Reading a nanobody interface with a nucleotidyltransferase family protein

The target, a nucleotidyltransferase family protein from Gemmatimonadales: MHRDVPILAQDFRDFIASLEAHQVVSILVGGFALGYHGVVRATSDIDFLYDRSPKNVSRLCSALTEFGAPPHVIDPEFMQHADAITMIGQPPLRIDLLASISGVSFSEVRAGALSVEVDGHPLLVIGLAALKTNKAATDRVKDREDLRRLEAVRE

The starting binder, a nanobody: DVQLVESGGGLVNPGGSLRLSCAASGRSVSSYNMGWFRQAPGKEREFVVAIGRDGEIYDAVSLEGRFTISRDNAKNTVYLQINSLRPEDTAVYYCASGKRVLYLGSGEPGPGAYWGQGTLVTVSS

Backbone model:
């Protein structure tokens, strides 16, 4: 089976380098993660699920500072809440930092995560099982189509 | 010292075209994101179009492809071609250089930004 790996914009590659440099525990989810499982579609947002522990949130805030995120998005108290979504940027490109995703816990996603490399930097990507569970738990048309395509991928 | 100098602004009729230039010094136009922004009277600065250091072009969808950026590395210059000009295109047009594409939608070229002084485009009504 041939897999096309998604092409990541330079800002996203730089952000991944910053996450590694600060030892942030995070996992690529969402549209770009589909590409690592052989399902490619257009997406402008890159999505990271992060560990909400105070220590990891502190590391994430340090990575955001180095990356040059606006100070107002760097809110460690908010980022520890399970419902937190932090958005960095606006169209044409955006980074979303998610404290949780539907259908799976962080520990479930981490346990099945894949390790890939971007510019020599390790990156965790949501595993196929957790990705299917996440897509099944969301109620959007695009997520149902993503699930259908993921179910067609040979393991 | 980084300096960006815009030129080519002026008064034009609706439906017309105009080419703006941004000559850069102290920074290579091929090594940084280069962008065009505009600020109409009484409005906030808004993103128009940019070319990233990776060669990708990013444009504001609301502008319907009427704005085209190009880059001449030998002259260290970027250009903005504006077609089918409308009165609402009246604004001061700014060239900017920065590190991040992510912030373009908020009117910023990212950390380490340098801005030109701007060139006025007036479209008669």
């Amino acid at each position: 089976m041939h897999r096309d790996v998604p092409i990541l914009a330079q800002d996203f590659r730089d952000f991944i380098a910053s996450l590694e440099a600060h030892q942030v525990v995070s996992i690529l989810v969402g549209g770009f993660a589909l590409g690592y499982h052989g399902v490619v579609r257009a997406t402008s947002d890159i999505d990271f699920l992060y560990d909400r522990s105070p220590k990891n949130v502190s590391r994430l805030c340090s990575a955001l500072t180095e990356f040059g995120a606006p100070p107002h998005v760097i809110d460690p108290e908010f980022m520890q809440h399970a419902d937190a979504i932090t958005m960095i940027g606006q169209p044409p490109l955006r980074i979303d930092l998610l404290a949780s995703i539907s259908g799976v816990s962080f520990s479930e996603v981490r346990a099945g995560a894949l390790s890939v490399e971007v510019d020599g930097h390790p990156l965790l990507v949501i595993g196929l099982a957790a990705l299917k569970t996440n897509k099944a738990a969301t109620d959007r048309v695009k997520d149902r189509e993503d699930l259908r395509r993921l179910e067609a991928v040979r393991e | 010292d980084v300096q960006l100098v815009e030129s080519g602004g002026g008064l034009v009729n609706p439906g017309g075209s105009l080419r703006l230039s941004c000559a850069a010094s102290g920074r290579s136009v091929s090594s940084y994101n280069m962008g065009w922004f505009r600020q109409a009277p009484g409005k906030e600065r808004e993103f128009v179009v940019a070319i990233g250091r990776d060669g990708e072009i990013y444009d504001a969808v609301s502008l319907e492809g009427r704005f085209t950026i190009s880059r001449d590395n030998a002259k260290n210059t970027v250009y903005l071609q504006i077609n089918s000009l409308r009165p609402e295109d009246t604004a001061v047009y700014y060239c900017a250089s920065g590190k991040r594409v992510l912030y373009l939608g908020s009117g910023e070229p990212g950390p380490g930004a340098y801005w030109g002084q701007g060139t006025l485009v007036t479209v008669s009504s």

The target site combines helical residues, including Asp11, Asp14 and Phe67, with strand residues Ile88 and Ile95 and the loops at 68–70 and 89–93. The nanobody meets it mainly through its CDR2 and CDR3 loops. Numbering runs sequentially along each chain, not by an antibody scheme. All structures and binding effects here are computed, and none is measured. Each mutant is made from the current lead, initially the starting binder, and compared with it.

What follows from Arg100Ile and Pro111Leu in CDR3? Arg100 forms a salt bridge with target Asp14, hydrogen-bonds to the Phe67 backbone and lies against Asp11 and Phe67, while Pro111 rests on target Gly68. The mutant ranks worse, with no reliable docked position. Isoleucine cannot supply arginine's charge or side-chain hydrogen bonds, a plausible cost, though Pro111Leu may also contribute.

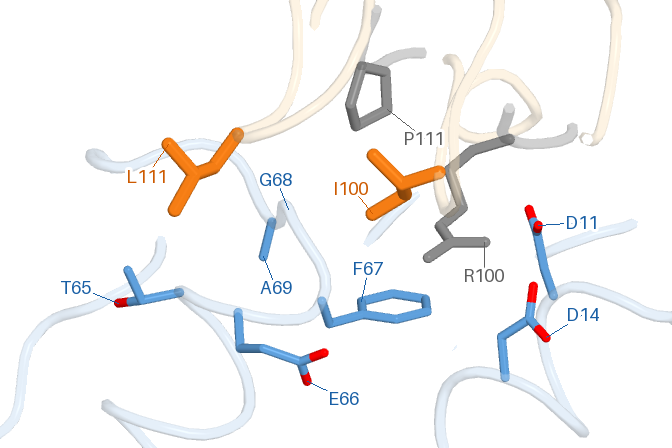
Arg100Ile and Pro111Leu near target Asp11, Asp14, Phe67 and Gly68, with old side chains gray, new ones orange and target residues blue. Only one of the repeated predictions is pictured each time, with dashes for its possible hydrogen bonds; only those that persist from model to model count as bonds in the text.

How does Val101Thr fare, given that this CDR3 valine touches target Leu93 and hydrogen-bonds through its backbone to Asp11? It is a poorer predicted binder, and its placement becomes uncertain. Threonine has nearly valine's shape, so the likely trouble is a polar hydroxyl beside a nonpolar leucine.

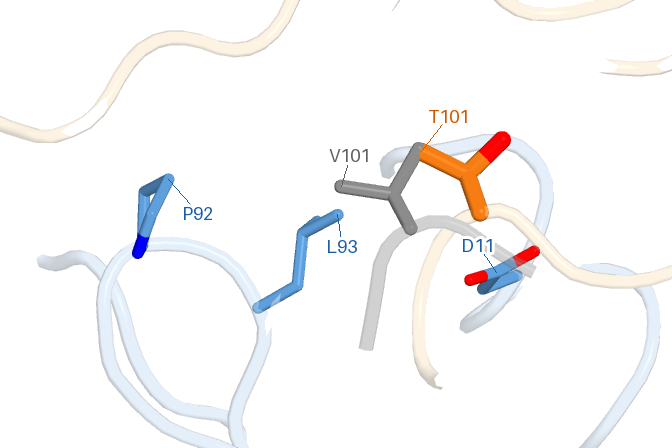
Val101Thr with target Asp11, Pro92 and Leu93.

What does Leu102Gly do? In CDR3, Leu102 nestles among target Asp11, Phe67, Gly89, Leu93, Arg94 and Ile95, and its backbone hydrogen-bonds to Asp11 and the Gln90 backbone. This mutant ranks worse and finds no dependable pose. Glycine probably leaves a largely hydrophobic pocket empty and loosens the loop.

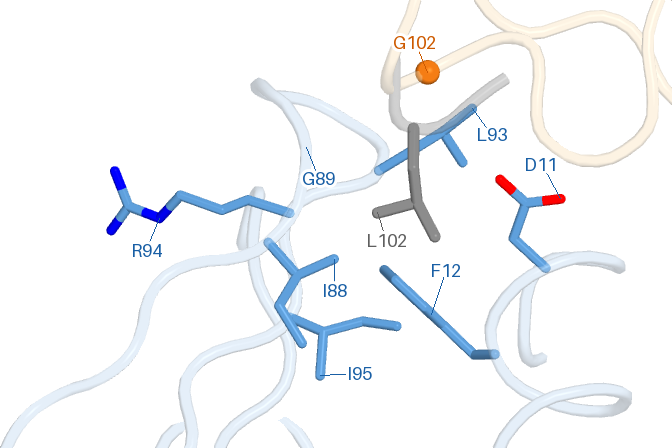
Leu102Gly with target Asp11, Ile88, Leu93 and Ile95.

What about Tyr58Asn with Leu102Arg? Tyr58, in CDR2, lies against target Pro92 and Leu93, and Leu102 occupies the pocket. The pair gives a poorer predicted binder whose contacts cannot be trusted. Asparagine offers less surface than a ring, and arginine brings charge to a greasy site, so either could be responsible.

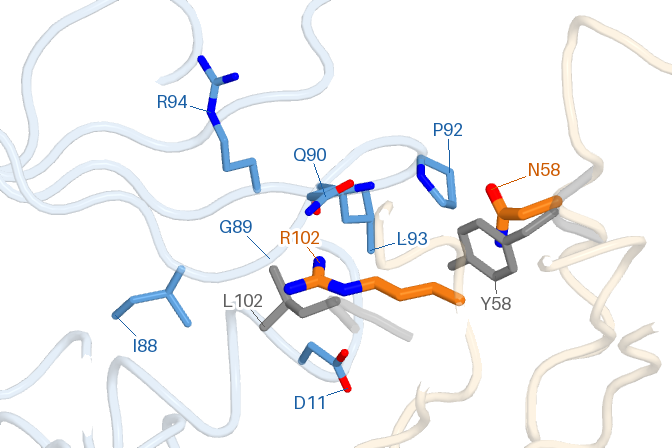
Leu102Arg and Tyr58Asn, laid onto the earlier design's pose, with target Asp11, Ile88, Pro92 and Leu93.

How does Val101Tyr compare, with a ring replacing the valine beside target Leu93 and Asp11? It ranks worse, without a clear binding pose. Together with the threonine result, this suggests a position that suits a small nonpolar side chain.

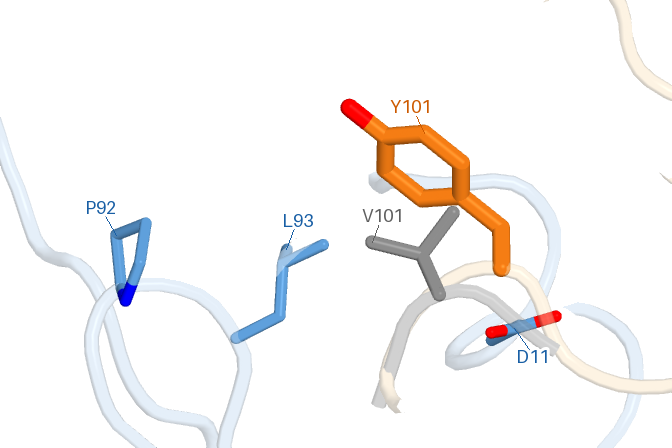
Val101Tyr with target Asp11, Pro92 and Leu93.

What comes of combining Tyr58Phe, Leu102Tyr and Pro111His? The original residues contact the target's Pro92 and Leu93, its pocket and its Gly68, respectively. The result is a poorer predicted binder that cannot be placed with confidence. A rigid tyrosine may fit the pocket badly, but its effect is not separated from the others.

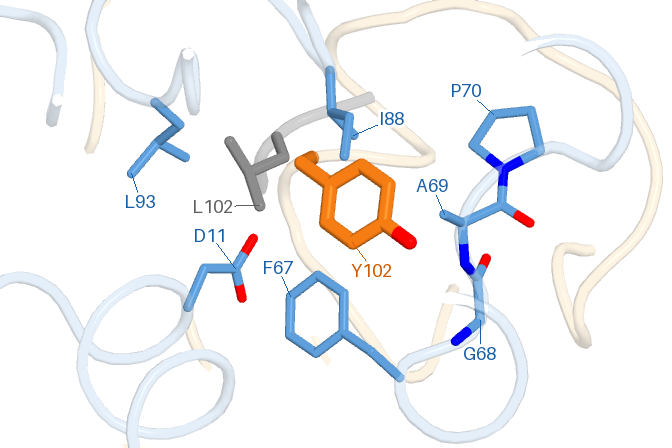
Leu102Tyr with target Asp11, Phe67, Ile88 and Leu93.

What happens with Glu56Arg, Leu102Met and Gly105Tyr? Glu56 in CDR2 has no lasting target contact, Leu102 fills the pocket, and Gly105 in CDR3 only grazes target Gln90 and Pro91. This mutant ranks far better and becomes the current lead. Arg56 hydrogen-bonds to the target's Ile7 backbone and touches Ala9. Met102 keeps the backbone bond to Asp11 and packs against target Asp11, Phe67, Leu93 and Ile95, while Tyr105 lies on target Gln90 and Pro92. Binder Arg100 stops packing against Asp11. A ring covering the loop is an attractive explanation, but the gain belongs to the combination.

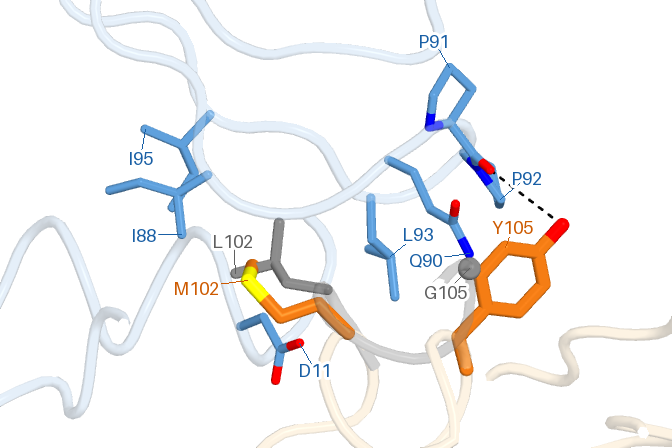
Leu102Met and Gly105Tyr with target Asp11, Gln90, Pro92, Leu93 and Ile95.

Where do Tyr58Phe, Tyr103Pro and Tyr105Asp take the design? Tyr58 contacts target Pro92 and Leu93, Tyr105 contacts Gln90 and Pro92, and Tyr103 in CDR3 rests on target Gly68 while hydrogen-bonding to the Gly68 and Ala69 backbones. The mutant ranks far worse, with no settled pose. Losing aromatic surface at 103 and 105 may be the cause, and proline could also distort CDR3.

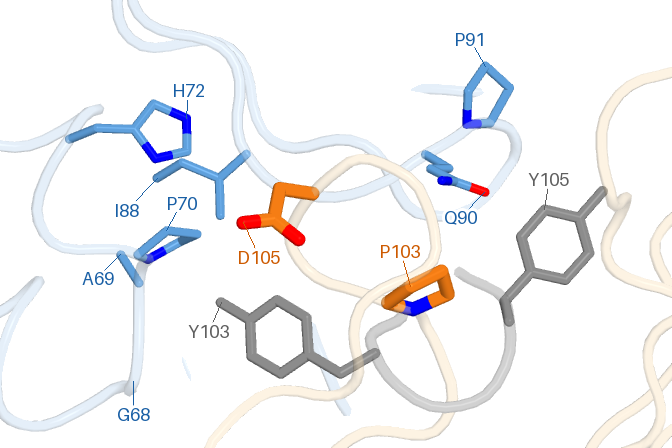
Tyr103Pro and Tyr105Asp with target Gly68, Ala69, Pro70, Gln90 and Pro91.

What is the effect of Asp54Gly with Tyr105Gly? Asp54 in CDR2 touches target Gln10, hydrogen-bonds to its backbone and forms a salt bridge with Arg13, while Tyr105 covers target Gln90 and Pro92. This is a far poorer predicted binder, with no trustworthy placement. Both side chains vanish, which presumably removes support from separate parts of the site.

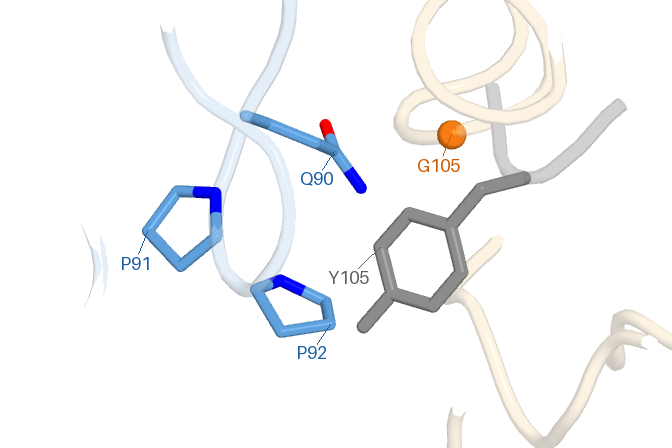
Tyr105Gly with target Gln90, Pro91 and Pro92.

What if Met102Leu alone restores leucine to the pocket, where methionine touches target Asp11, Phe67, Leu93 and Ile95? The mutant ranks about the same, and the current lead keeps methionine. Leucine retains these contacts except Ile95. Binder Tyr105 gains a backbone bond to target Gln90 and Pro111 touches target Gly68, while Arg56 loses its bond to target Ile7. Either side chain seems to suit the pocket, so the earlier gain probably comes from position 56, position 105 or both.

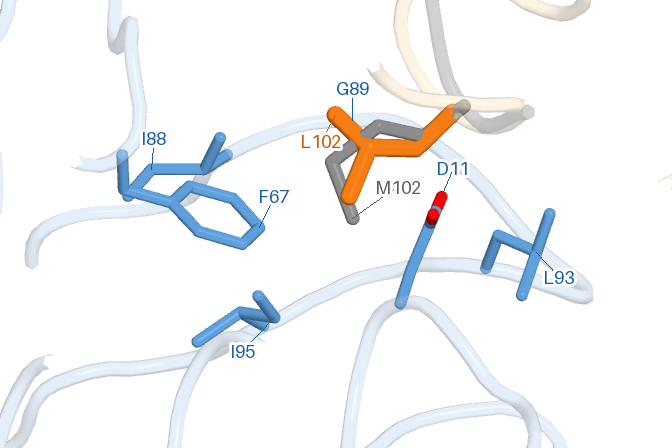
Met102Leu with target Asp11, Phe67, Leu93 and Ile95.

How do Arg53Lys, Arg100Met and Ser106Lys play out? Arg53 in CDR2 touches target Gln10, and both arginines form salt bridges with target Asp14. Arg100 also holds target Phe67, while Ser106 in CDR3 only brushes target Gln90. The mutant ranks far worse, and its docking is uncertain. Methionine, like isoleucine earlier, cannot pair with Asp14, although neither mutant isolates position 100.

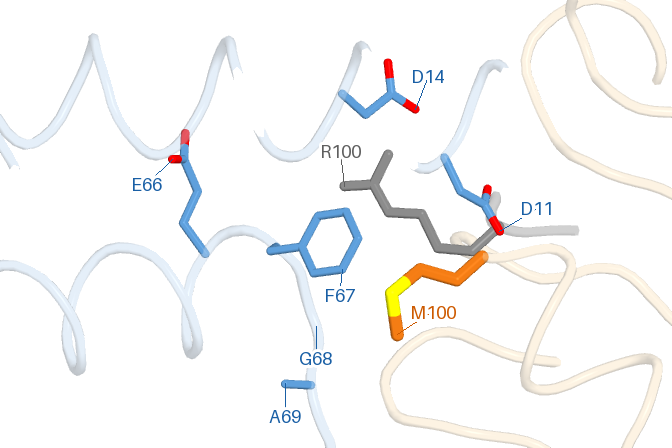
Arg100Met with target Asp11, Asp14, Glu66 and Phe67.

What does Gly52Ala change, at a CDR2 position with no persistent target contact? It yields a better predicted binder, which becomes the current lead. Ala52 only just reaches target Gln10, while binder Asp54 and Arg56 lose their hydrogen bonds to the target's Gln10 and Ile7 backbones. The contacts do not explain the gain; alanine may steady the loop.

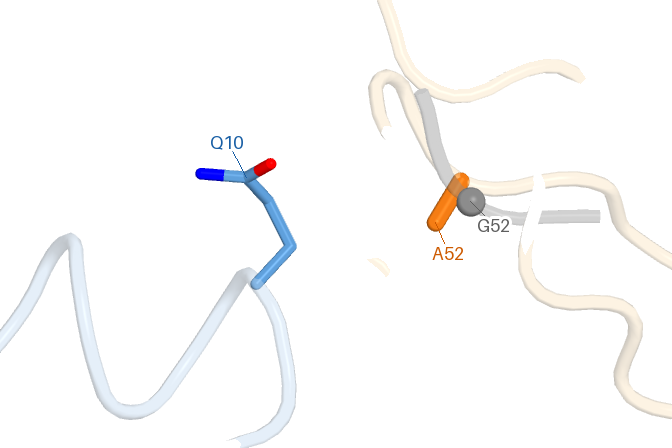
Gly52Ala with target Gln10.

How do Val101Ala, Met102Leu and Tyr103Phe fare together? Val101 touches target Asp11 and Leu93, Met102 sits in the pocket, and Tyr103 contacts target Gly68, Pro70 and Ile88 while hydrogen-bonding to the Gly68 backbone. The ranking is essentially unchanged, so none is carried forward. Ala101 keeps only the backbone bond to Asp11, and Leu102 still fills the pocket. Phe103 loses the hydrogen bond but adds packing against target Phe67 and Ala69. Binder Asp54, Lys99 and Tyr105 gain hydrogen bonds to target Gln10, Glu66 and Gln90, respectively. Gains and losses may cancel.

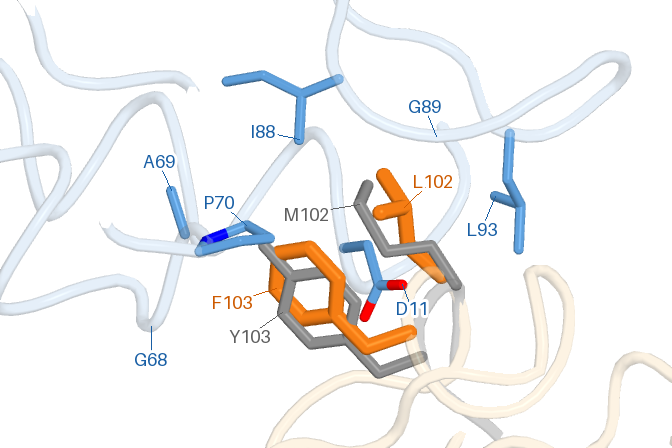
Met102Leu and Tyr103Phe with target Asp11, Gly68, Pro70, Ile88 and Leu93.

What results from Arg53Tyr and Tyr105Leu? Arg53 touches target Gln10 and pairs with Asp14, and Tyr105 lies on target Gln90 and Pro92. The mutant ranks worse. Tyr53 still touches Gln10 and hydrogen-bonds to it and Asp14, while Leu105 packs against target Pro92 and Leu93. Trading a salt bridge for neutral bonds could account for the drop, as could losing the ring over Gln90.

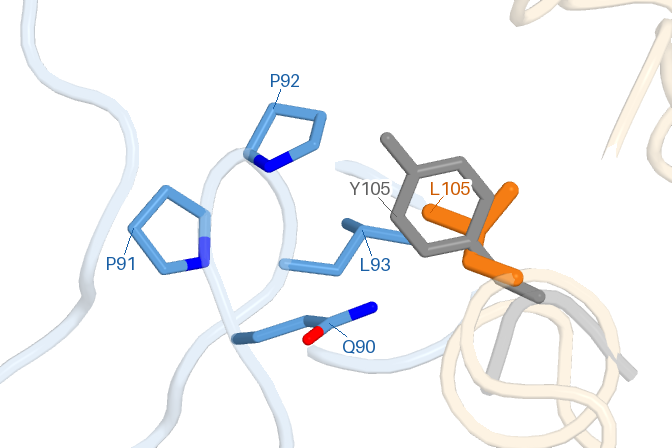
Tyr105Leu with target Gln90, Pro92 and Leu93.

What do Arg56Asp and Tyr103Phe do? Arg56 now sits near the like charge of target Arg13, and Tyr103 touches target Gly68, Pro70 and Ile88, with a hydrogen bond to the Gly68 backbone. The mutant is a better predicted binder and becomes the current lead. Asp56 makes no stable contact, while Phe103 spreads across target Phe67, Gly68, Ala69, Pro70 and Ile88. Binder Lys99 gains a hydrogen bond to target Glu66, and Tyr105 gains bonds to target Gln90 and Pro91. Binder Asp54 loses its salt bridge with Arg13, and Val101 leaves target Leu93. Relieved repulsion and broader nonpolar packing are both plausible reasons, and neither mutation is tested alone.

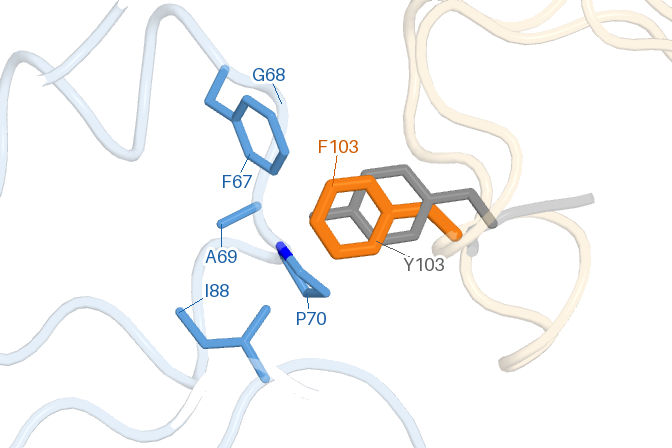
Tyr103Phe with target Phe67, Gly68, Ala69, Pro70 and Ile88.

This design is the best overall, ranking far better than the start with a confidently predicted interface. It carries Gly52Ala, Glu56Asp, Leu102Met, Tyr103Phe and Gly105Tyr.

Its sequence: DVQLVESGGGLVNPGGSLRLSCAASGRSVSSYNMGWFRQAPGKEREFVVAIARDGDIYDAVSLEGRFTISRDNAKNTVYLQINSLRPEDTAVYYCASGKRVMFLYSGEPGPGAYWGQGTLVTVSS

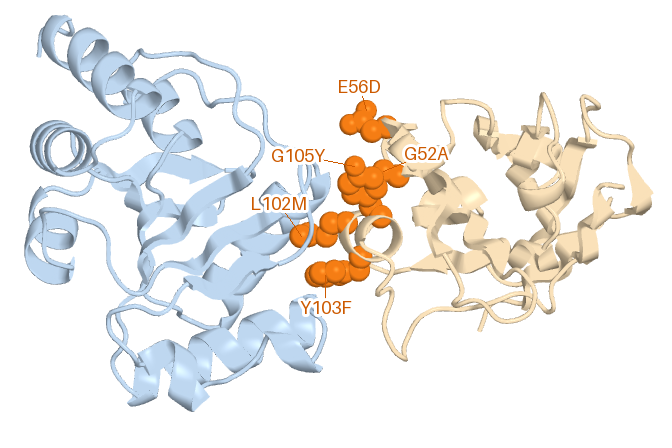
The whole final complex, with the target pale blue, the binder pale orange and side chains that differ from the start as orange spheres.

The predictions favor a hydrophobic CDR3 center bordered by charged contacts. Binder position 102 suits methionine or leucine in the pocket formed by target Phe67, Ile88, Leu93 and Ile95, and the backbone at 101 and 102 bonds to target Asp11. Position 101 prefers a small nonpolar side chain. Aromatic rings at 103, 105 and 58 cover the target's loops, with Phe103 near Pro70 and both tyrosines on Pro92. Binder Arg53 and Arg100 pair with target Asp14, Lys99 pairs with target Glu66, and Glu108 hydrogen-bonds to target His72. Alanine is favored over glycine at 52.

The predictions argue against threonine or tyrosine at 101 and glycine at 102. More tentatively, since the evidence comes from combined mutations, they disfavor arginine or tyrosine at 102, replacing the arginines that meet Asp14, removing the aromatic rings, and keeping a positive charge at 56 beside target Arg13.